The target was a sulfotransferase family protein from a Gammaproteobacteria bacterium. The site centered on its N-terminal helix, which displayed basic side chains beside leucines and a tyrosine, and extended to a second helical patch and nearby loops.

Target sequence: MFSRQKKRLKNLYRGDKRVGIWRQQKLLYIRIPKSGNSSIMAALGGAKKTRMSAPEILRLDDSWTAFSFVRNPWSRLVSAFTQKAGDSPTSARVVDGIYQGFIEQGIPIRADMSFEEFCEIVCDIPDGKTDKHLCSQASFLIYKKKPIVPFIGKIERMDEDWSRLLQQLGLDNELPHINRTGKKGVHYSHFYKDEEIVKLVGDRYADDIRYFNYDFKRQ

Starting sequence of the 87-residue minibinder: MKLTFEQVEALVEEAMERYGVSDEEQDEALDIMGEELKASGGEIYALFPSDLGSPPSDPAELRRAIAAFRAFLPTVFRRYLRRAAAR

Here is the predicted structure of the unmutated complex.
Amino acid sequence: MFSRQKKRLKNLYRGDKRVGIWRQQKLLYIRIPKSGNSSIMAALGGAKKTRMSAPEILRLDDSWTAFSFVRNPWSRLVSAFTQKAGDSPTSARVVDGIYQGFIEQGIPIRADMSFEEFCEIVCDIPDGKTDKHLCSQASFLIYKKKPIVPFIGKIERMDEDWSRLLQQLGLDNELPHINRTGKKGVHYSHFYKDEEIVKLVGDRYADDIRYFNYDFKRQ
Amino acid sequence: MKLTFEQVEALVEEAMERYGVSDEEQDEALDIMGEELKASGGEIYALFPSDLGSPPSDPAELRRAIAAFRAFLPTVFRRYLRRAAAR
Repeated sequence: MFSRQKKRLKNLYRGDKRVGIWRQQKLLYIRIPKSGNSSIMAALGGAKKTRMSAPEILRLDDSWTAFSFVRNPWSRLVSAFTQKAGDSPTSARVVDGIYQGFIEQGIPIRADMSFEEFCEIVCDIPDGKTDKHLCSQASFLIYKKKPIVPFIGKIERMDEDWSRLLQQLGLDNELPHINRTGKKGVHYSHFYKDEEIVKLVGDRYADDIRYFNYDFKRQ
Repeated sequence: MKLTFEQVEALVEEAMERYGVSDEEQDEALDIMGEELKASGGEIYALFPSDLGSPPSDPAELRRAIAAFRAFLPTVFRRYLRRAAAR
């Protein structure tokens, strides 16, 4: 096999879930881009980053706590757009207005795309063929129609859900609390000027809506 | 016991040769393998070690793991052949 195909096979062998592991606390965090990953990884510090499969995670004994956090899928897509494709993208891997990770995945975005054009392109690409920032969150957390972790918090309630997680584990005094960050900029619904785009994105991330009980809210 | 990556690679390369997978079509076969691994219900993933530690290998367990993985591979490569024939 070519070096690239060997790397692909090795990723299949290791598993498709990106995780943070804290062995001392017996915590396993399933990392989801744009759904609290940076904040949780920063707050817990010292995590080992690795890959695991869904069956490996499901076989953890009762001494382990596996968890993740999710985000409103319409809000999450806006976050991916503004960081990777918008007027002032913040990712260091944006070159000439194009996030290089999308090029590597063969995702046909252009510099200076409107949010509506971005949605039309990226919503046409299924979870198995897209970038991790654009995959449904269900693709990380649902296996055979069931969650693979017993705790799923929402970043919209980060301070409440993080505190509840720490209390259940008896870690209130050992790990820092994460407060919900204040909202920066405009509410995500302001990017959705056309109800057809609201529906398009909702259809694309229908699993996130169903499994995690989200809806679209105008503000 | 769990299969090492080198063992998995050797078995996959053997299957690619047996089923006539061209160098340019190896990516399609790997796409199908990813789908079949997910569909297996964890049975095939149990043949691979985890980063949380794996039990020590037992030669009989290793032989069973090799046989199980070899029995899985036709599921992948017969799907590959069907897609190739449809092109």

All structures and binding effects described here were computed by a structure prediction model, and none was measured in the laboratory. Each variant was built from and compared with the baseline, the highest-ranking design up to that point. Substitutions always refer to the binder.

## Variant 1

F48->M/L52->G ranked lower than the starting design, which remained the baseline. Binder F48 had rested against target Y13, and binder L52 against a hydrophobic group of target residues, I21, M52, L60 and W64. The variant could not be placed reliably, so the effects of losing the ring and the leucine could not be separated.

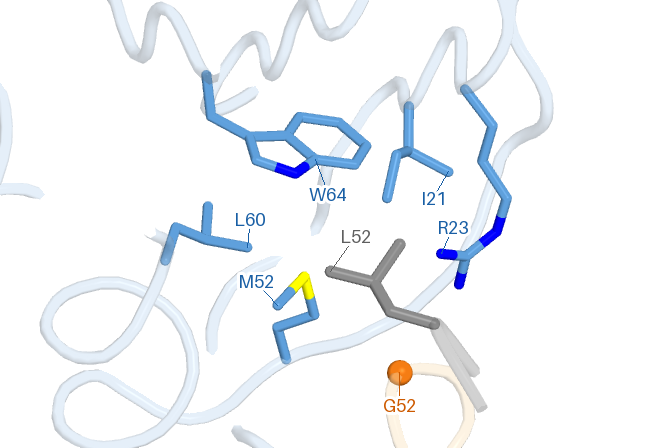
L52->G near target I21, R23, M52, L60 and W64, with the old side chain gray, the new one orange and target residues blue, as in all close-ups. Only one of the repeated predictions is pictured each time, with dashes for its possible hydrogen bonds; the text counts only contacts that most of the models share.

## Variant 2

M16->L/D27->E left predicted affinity essentially unchanged and was not retained. Binder L16 only grazed target M1, where methionine had made no consistent contact. At position 27, aspartate had formed salt bridges with target R4 and R8. The longer glutamate kept the R4 bridge and lay along Q5 and R8, apparently an acceptable exchange.

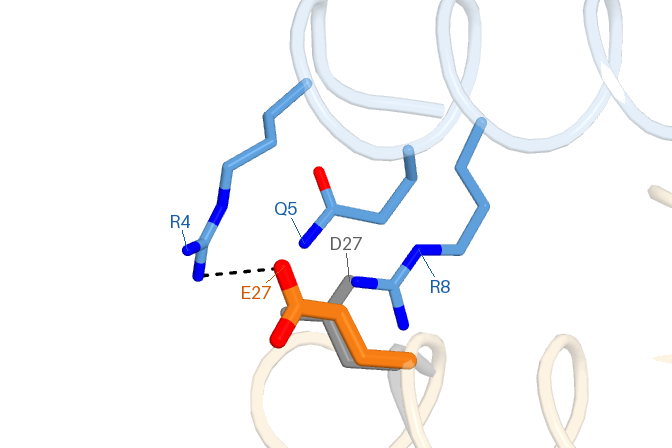
D27->E beside target R4, Q5 and R8.

## Variant 3

D31->E/G42->L was computed to be strongly unfavorable and was discarded. Binder D31 had paired with target R8, while G42 had only skimmed target P55, R59 and Y143. Glutamate preserved the charge, so its extra length or the leucine may have been responsible, but no dependable binding geometry emerged.

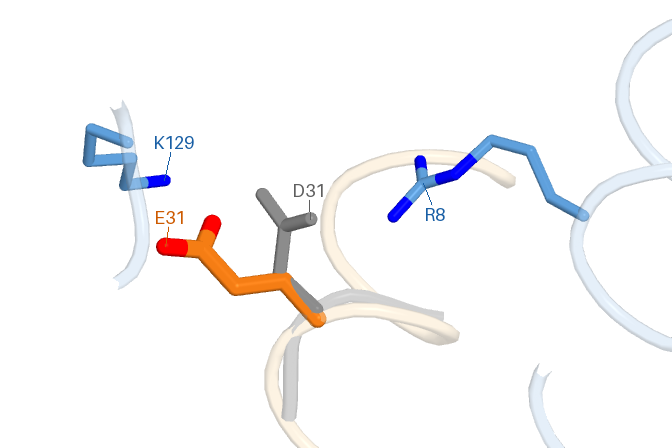
D31->E overlaid on the baseline pose, with target R8 and K129.

## Variant 4

With G42->Y/P49->R, predicted affinity rose, and this variant became the baseline. Binder Y42 reached target D16, whereas glycine had offered no side chain to the surface. Position 49 gave up proline's contact with target Y13 for a faint approach to E56, and binder E43 gained a salt bridge with target K144. Broader coverage of the site plausibly helped, although neither substitution was tested alone.

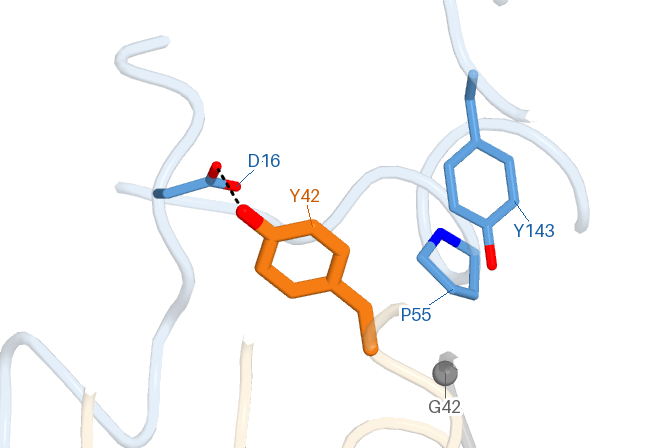
G42->Y with target D16, P55 and Y143, the old binder overlaid on the new pose.

## Variant 5

E9->D/L30->P ranked far lower and was set aside. Binder E9 had lain against target K6 and L9 and formed a salt bridge with K6, while L30 had nestled against target Q5, R8 and L9. The variant's placement was uncertain. Proline may have distorted the binder's second helix, and aspartate may have been too short.

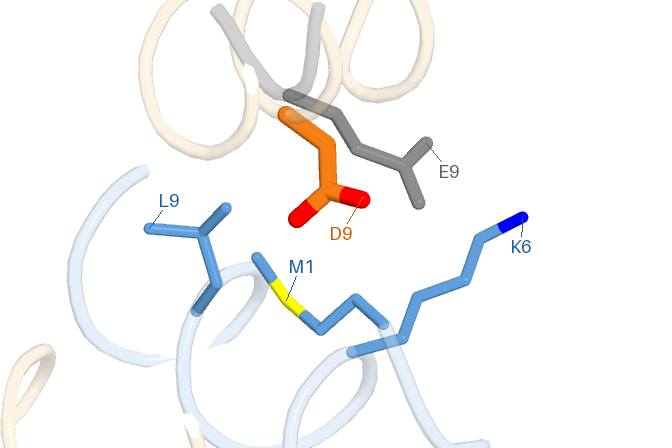
E9->D overlaid on the baseline pose, with target M1, K6 and L9.

## Variant 6

Predicted affinity fell with Y45->Q/L52->D, so the baseline stood. Binder Q45 preserved the tyrosine's hydrogen bond to the target L12 backbone and its contact with S53, but no longer met Y13. Binder D52 left the leucine's hydrophobic patch and merely brushed target R23. The lost aromatic contact or the added charge could have accounted for the decline.

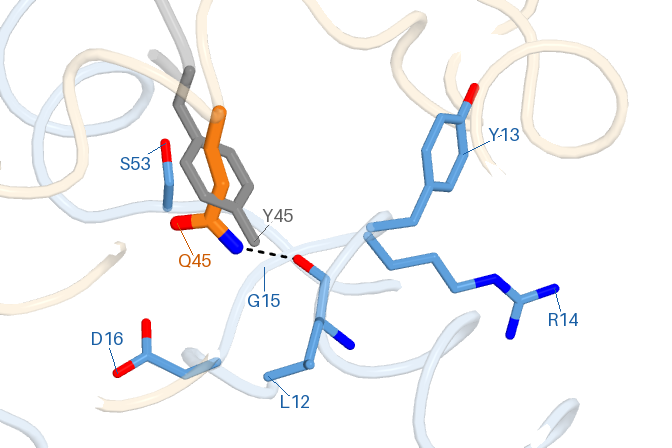
Y45->Q among target L12, Y13, R14, G15, D16 and S53.

## Variant 7

E13->D/Q26->L was computed to be unfavorable and was not kept. The shorter binder D13 lost the hydrogen bond to the target M1 backbone, while L26 made firmer contact with target M1 and Q5 than glutamine had. Elsewhere, binder F5 parted from target Y13, and binder E9 lost its bridge to target K6. Gains near the target's N-terminus seemed to come at the expense of contacts farther along its helix.

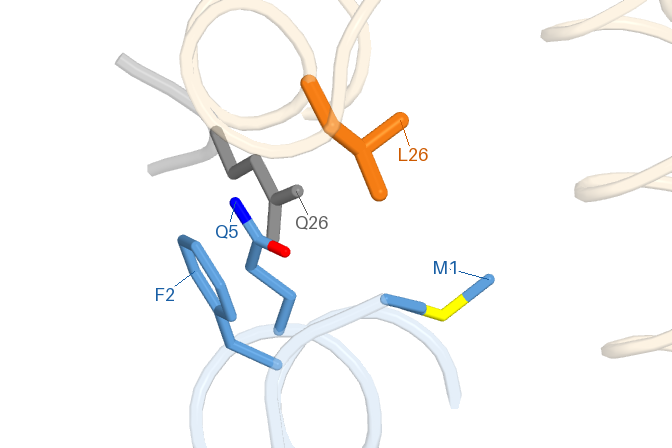
Q26->L next to target M1, F2 and Q5.

## Variant 8

K2->A/T4->V ranked lower and was dropped. Binder position 2 stayed off the target, and position 4 remained marginal to target Y13, so direct contacts did not explain the result. Binder R49 gained hydrogen bonds, but binder L3 and F5 lost their backbone hydrogen bonds with target Y13, suggesting an indirect effect on the binder's N-terminal segment.

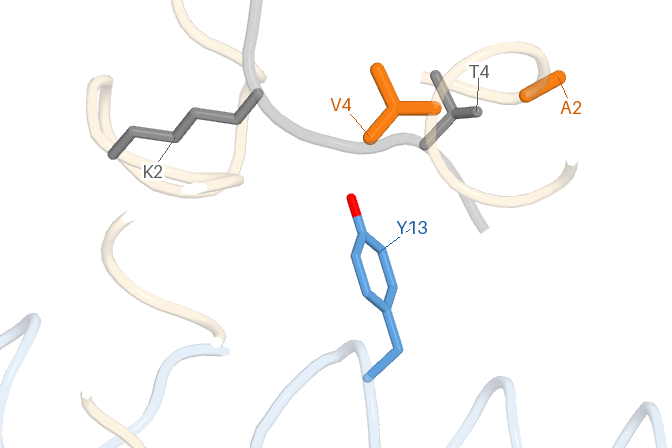
K2->A/T4->V with target Y13, the old binder overlaid on the new pose.

## Variant 9

For E13->Y/E43->W, predicted affinity fell sharply, and the baseline was retained. The binder's glutamates had provided a hydrogen bond to the target M1 backbone and a salt bridge with target K144, respectively. Neither aromatic replacement found a lasting partner, and binder Y42 separated from target D16. The rings apparently added bulk without adding interface.

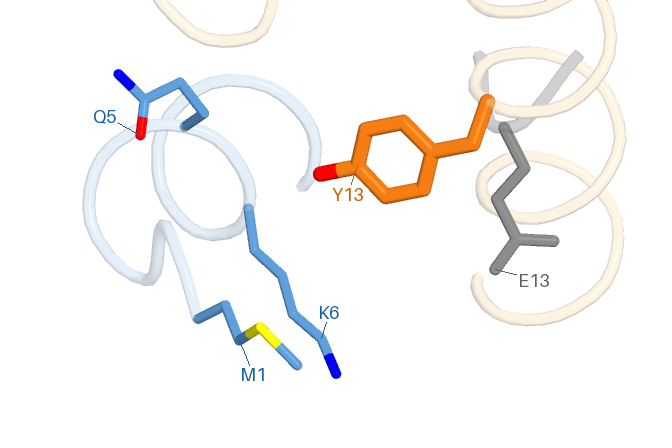
E13->Y near target M1, Q5 and K6.

## Variant 10

D31->P/F48->L was computed to be highly unfavorable and went no further. It removed the acid that had paired with target R8 and a ring that had met target Y13, and it put proline inside a helix. Any of these could have mattered, since the modelled complex was too uncertain to interpret.

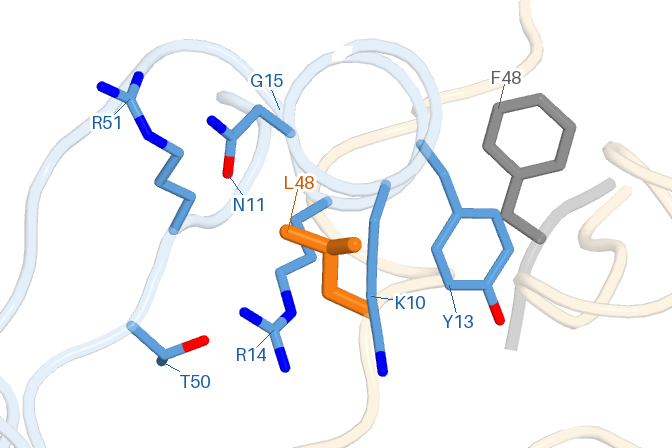
F48->L overlaid on the baseline pose, with target residues including K10, Y13, R14 and R51.

## Variant 11

E13->L/D27->Q ranked level with the baseline and did not replace it. Binder L13 still leaned on target M1, without the hydrogen bond, and the neutral Q27 lost the salt bridges to target R4 and R8. Meanwhile, binder Y42 and S50 gained contacts with target Y143 and E56, respectively. The lost polar interactions were probably either minor or offset.

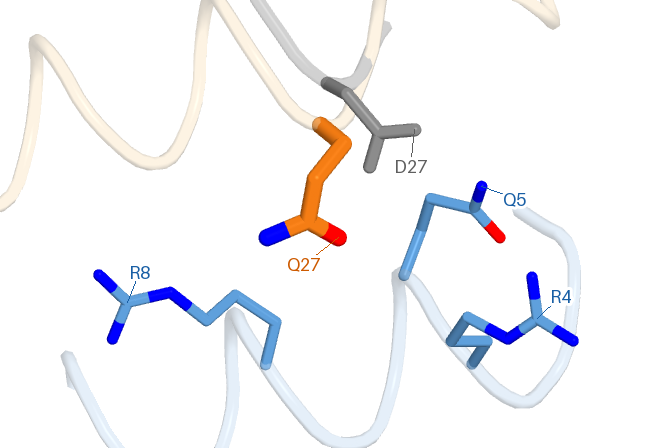
D27->Q beside target R4, Q5 and R8.

## Variant 12

F5->Q/E9->D ranked much lower and was rejected. Binder F5 had spanned target K6, L9, K10 and Y13, whereas glutamine reached only K10. Binder D9 lost the salt bridge to target K6 and scarcely reached L9. Binder E13 picked up a bridge to that lysine, but this apparently could not compensate for the thinner contact between the helices.

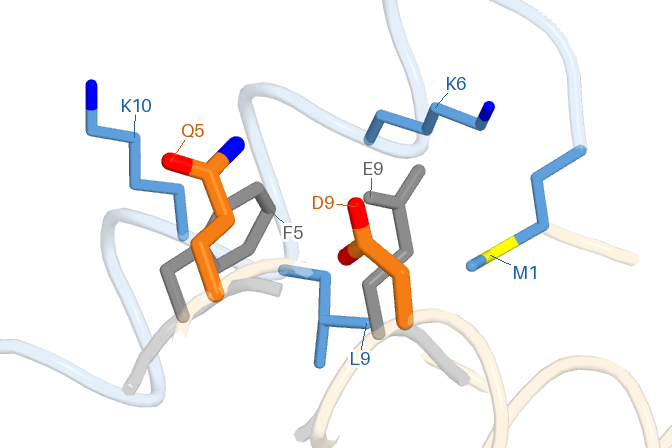
F5->Q/E9->D with target M1, K6, L9 and K10, the old binder overlaid on the new pose.

## Variant 13

Predicted affinity fell steeply for F5->E/F48->M, leaving the baseline in place. Binder E5 formed a salt bridge with target K10 and still touched Y13, but lost K6 and L9. Binder M48 did not reproduce the phenylalanine's contact with target Y13. Even on this basic helix, a new charge pair seemed a poor substitute for aromatic packing.

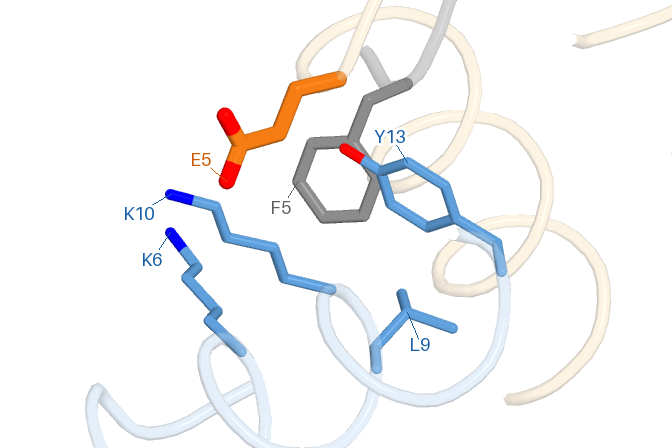
F5->E against target K6, L9, K10 and Y13.

## Variant 14

T4->S/K38->Y was computed to be favorable and was adopted as the baseline. Binder position 4 remained peripheral to target Y13. Whereas binder K38 had only grazed target G128, Y38 settled against target Y143 and K144, with hydrogen bonds involving both. Binder Y42 shifted from target D16 to E56 and R59, and binder E43 lost its bridge to target K144. The tyrosine's combination of a flat ring and hydrogen bonding was the likelier cause, though it was not isolated.

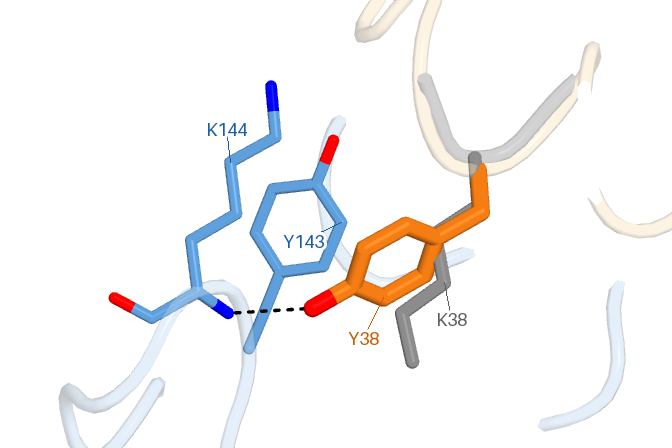
K38->Y with target Y143 and K144, the old binder overlaid on the new pose.

## Variant 15

F5->P/Y38->L ranked far below the new baseline and was discarded. Binder P5 retained only a trace of the phenylalanine's contacts, at target Y13, and L38 disengaged from the target's Y143–K144 loop. Removing aromatic anchors from separate parts of the site probably explained the size of the drop.

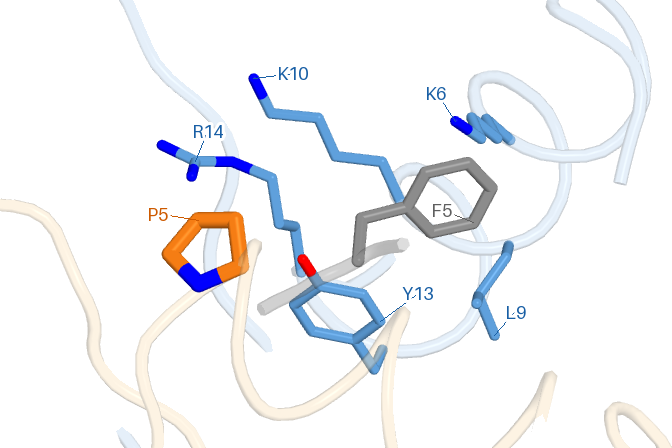
F5->P near target K6, L9, K10, Y13 and R14.

## Variant 16

S4->M/E9->D was computed to be markedly unfavorable and was not carried forward. Binder M4, like serine, made little contact with target Y13. Binder D9 touched target K6 without a salt bridge and lost L9, and binder F5 slipped off both residues. Every variant containing D9 had fared poorly, suggesting that glutamate's reach mattered, although another substitution always accompanied it.

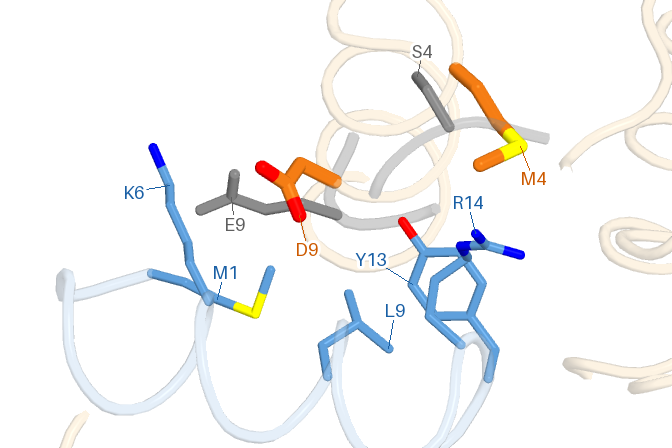
S4->M/E9->D with target M1, K6, L9, Y13 and R14, the old binder overlaid on the new pose.

## Variant 17

With L52->T/A84->R, predicted affinity rose, and both substitutions were kept. Binder T52 relinquished the leucine's contacts with target I21, M52, L60 and W64 and its backbone hydrogen bond with R23. Position 84 stayed clear of the target, while binder R49 moved against target E56. These contacts did not fully explain the gain, but they indicated that the hydrophobic patch was dispensable in this design.

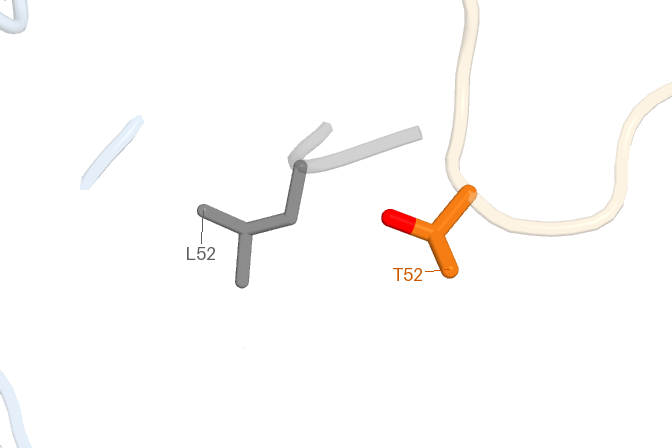
L52->T with the old binder overlaid on the new pose and no target residue close enough to be drawn.

## Final design and preferences of the target

Variant 17 was the best design overall and ranked far above the start, with a confidently predicted interface. It carried T4->S/K38->Y/G42->Y/P49->R/L52->T/A84->R.

Final sequence: MKLSFEQVEALVEEAMERYGVSDEEQDEALDIMGEELYASGYEIYALFRSDTGSPPSDPAELRRAIAAFRAFLPTVFRRYLRRRAAR

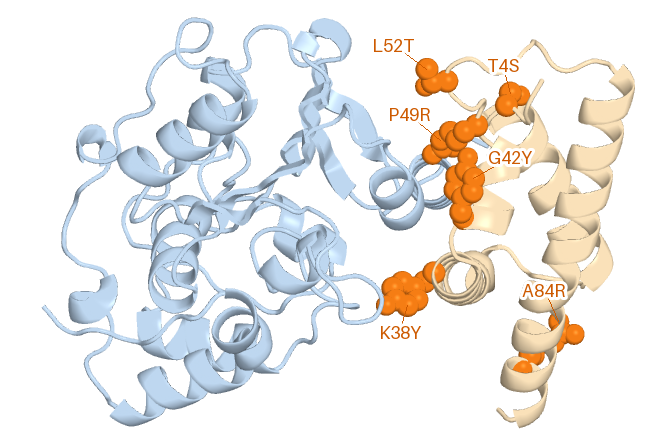
The whole final complex, with the target pale blue, the binder pale orange and side chains that differ from the start shown as orange spheres.

The predictions favored nonpolar coverage of target L9, L12 and Y13, flanked by acids facing the basic residues of the same helix. On the binder, this meant phenylalanine at positions 5 and 48, aliphatic side chains at 8, 12, 30, 33 and 37, glutamate at 9 for target K6, and aspartate at 31 for target R8. Position 27 tolerated glutamate or glutamine, and position 13 tolerated leucine.

Beyond that helix, the predictions favored binder tyrosines at 38 for target Y143 and K144, at 42 for P55, E56 and R59, and at 45 for S53 and the L12 backbone. Binder R49 complemented target E56 and hydrogen-bonded to the target backbone at Y13 and R14.

The predictions argued against replacing the binder's interface aromatics, shortening E9, placing proline in the contacting helices, or adding large rings at 13 and 43. Because all substitutions were made in pairs, these preferences remained inferences from recurring patterns and modelled contacts.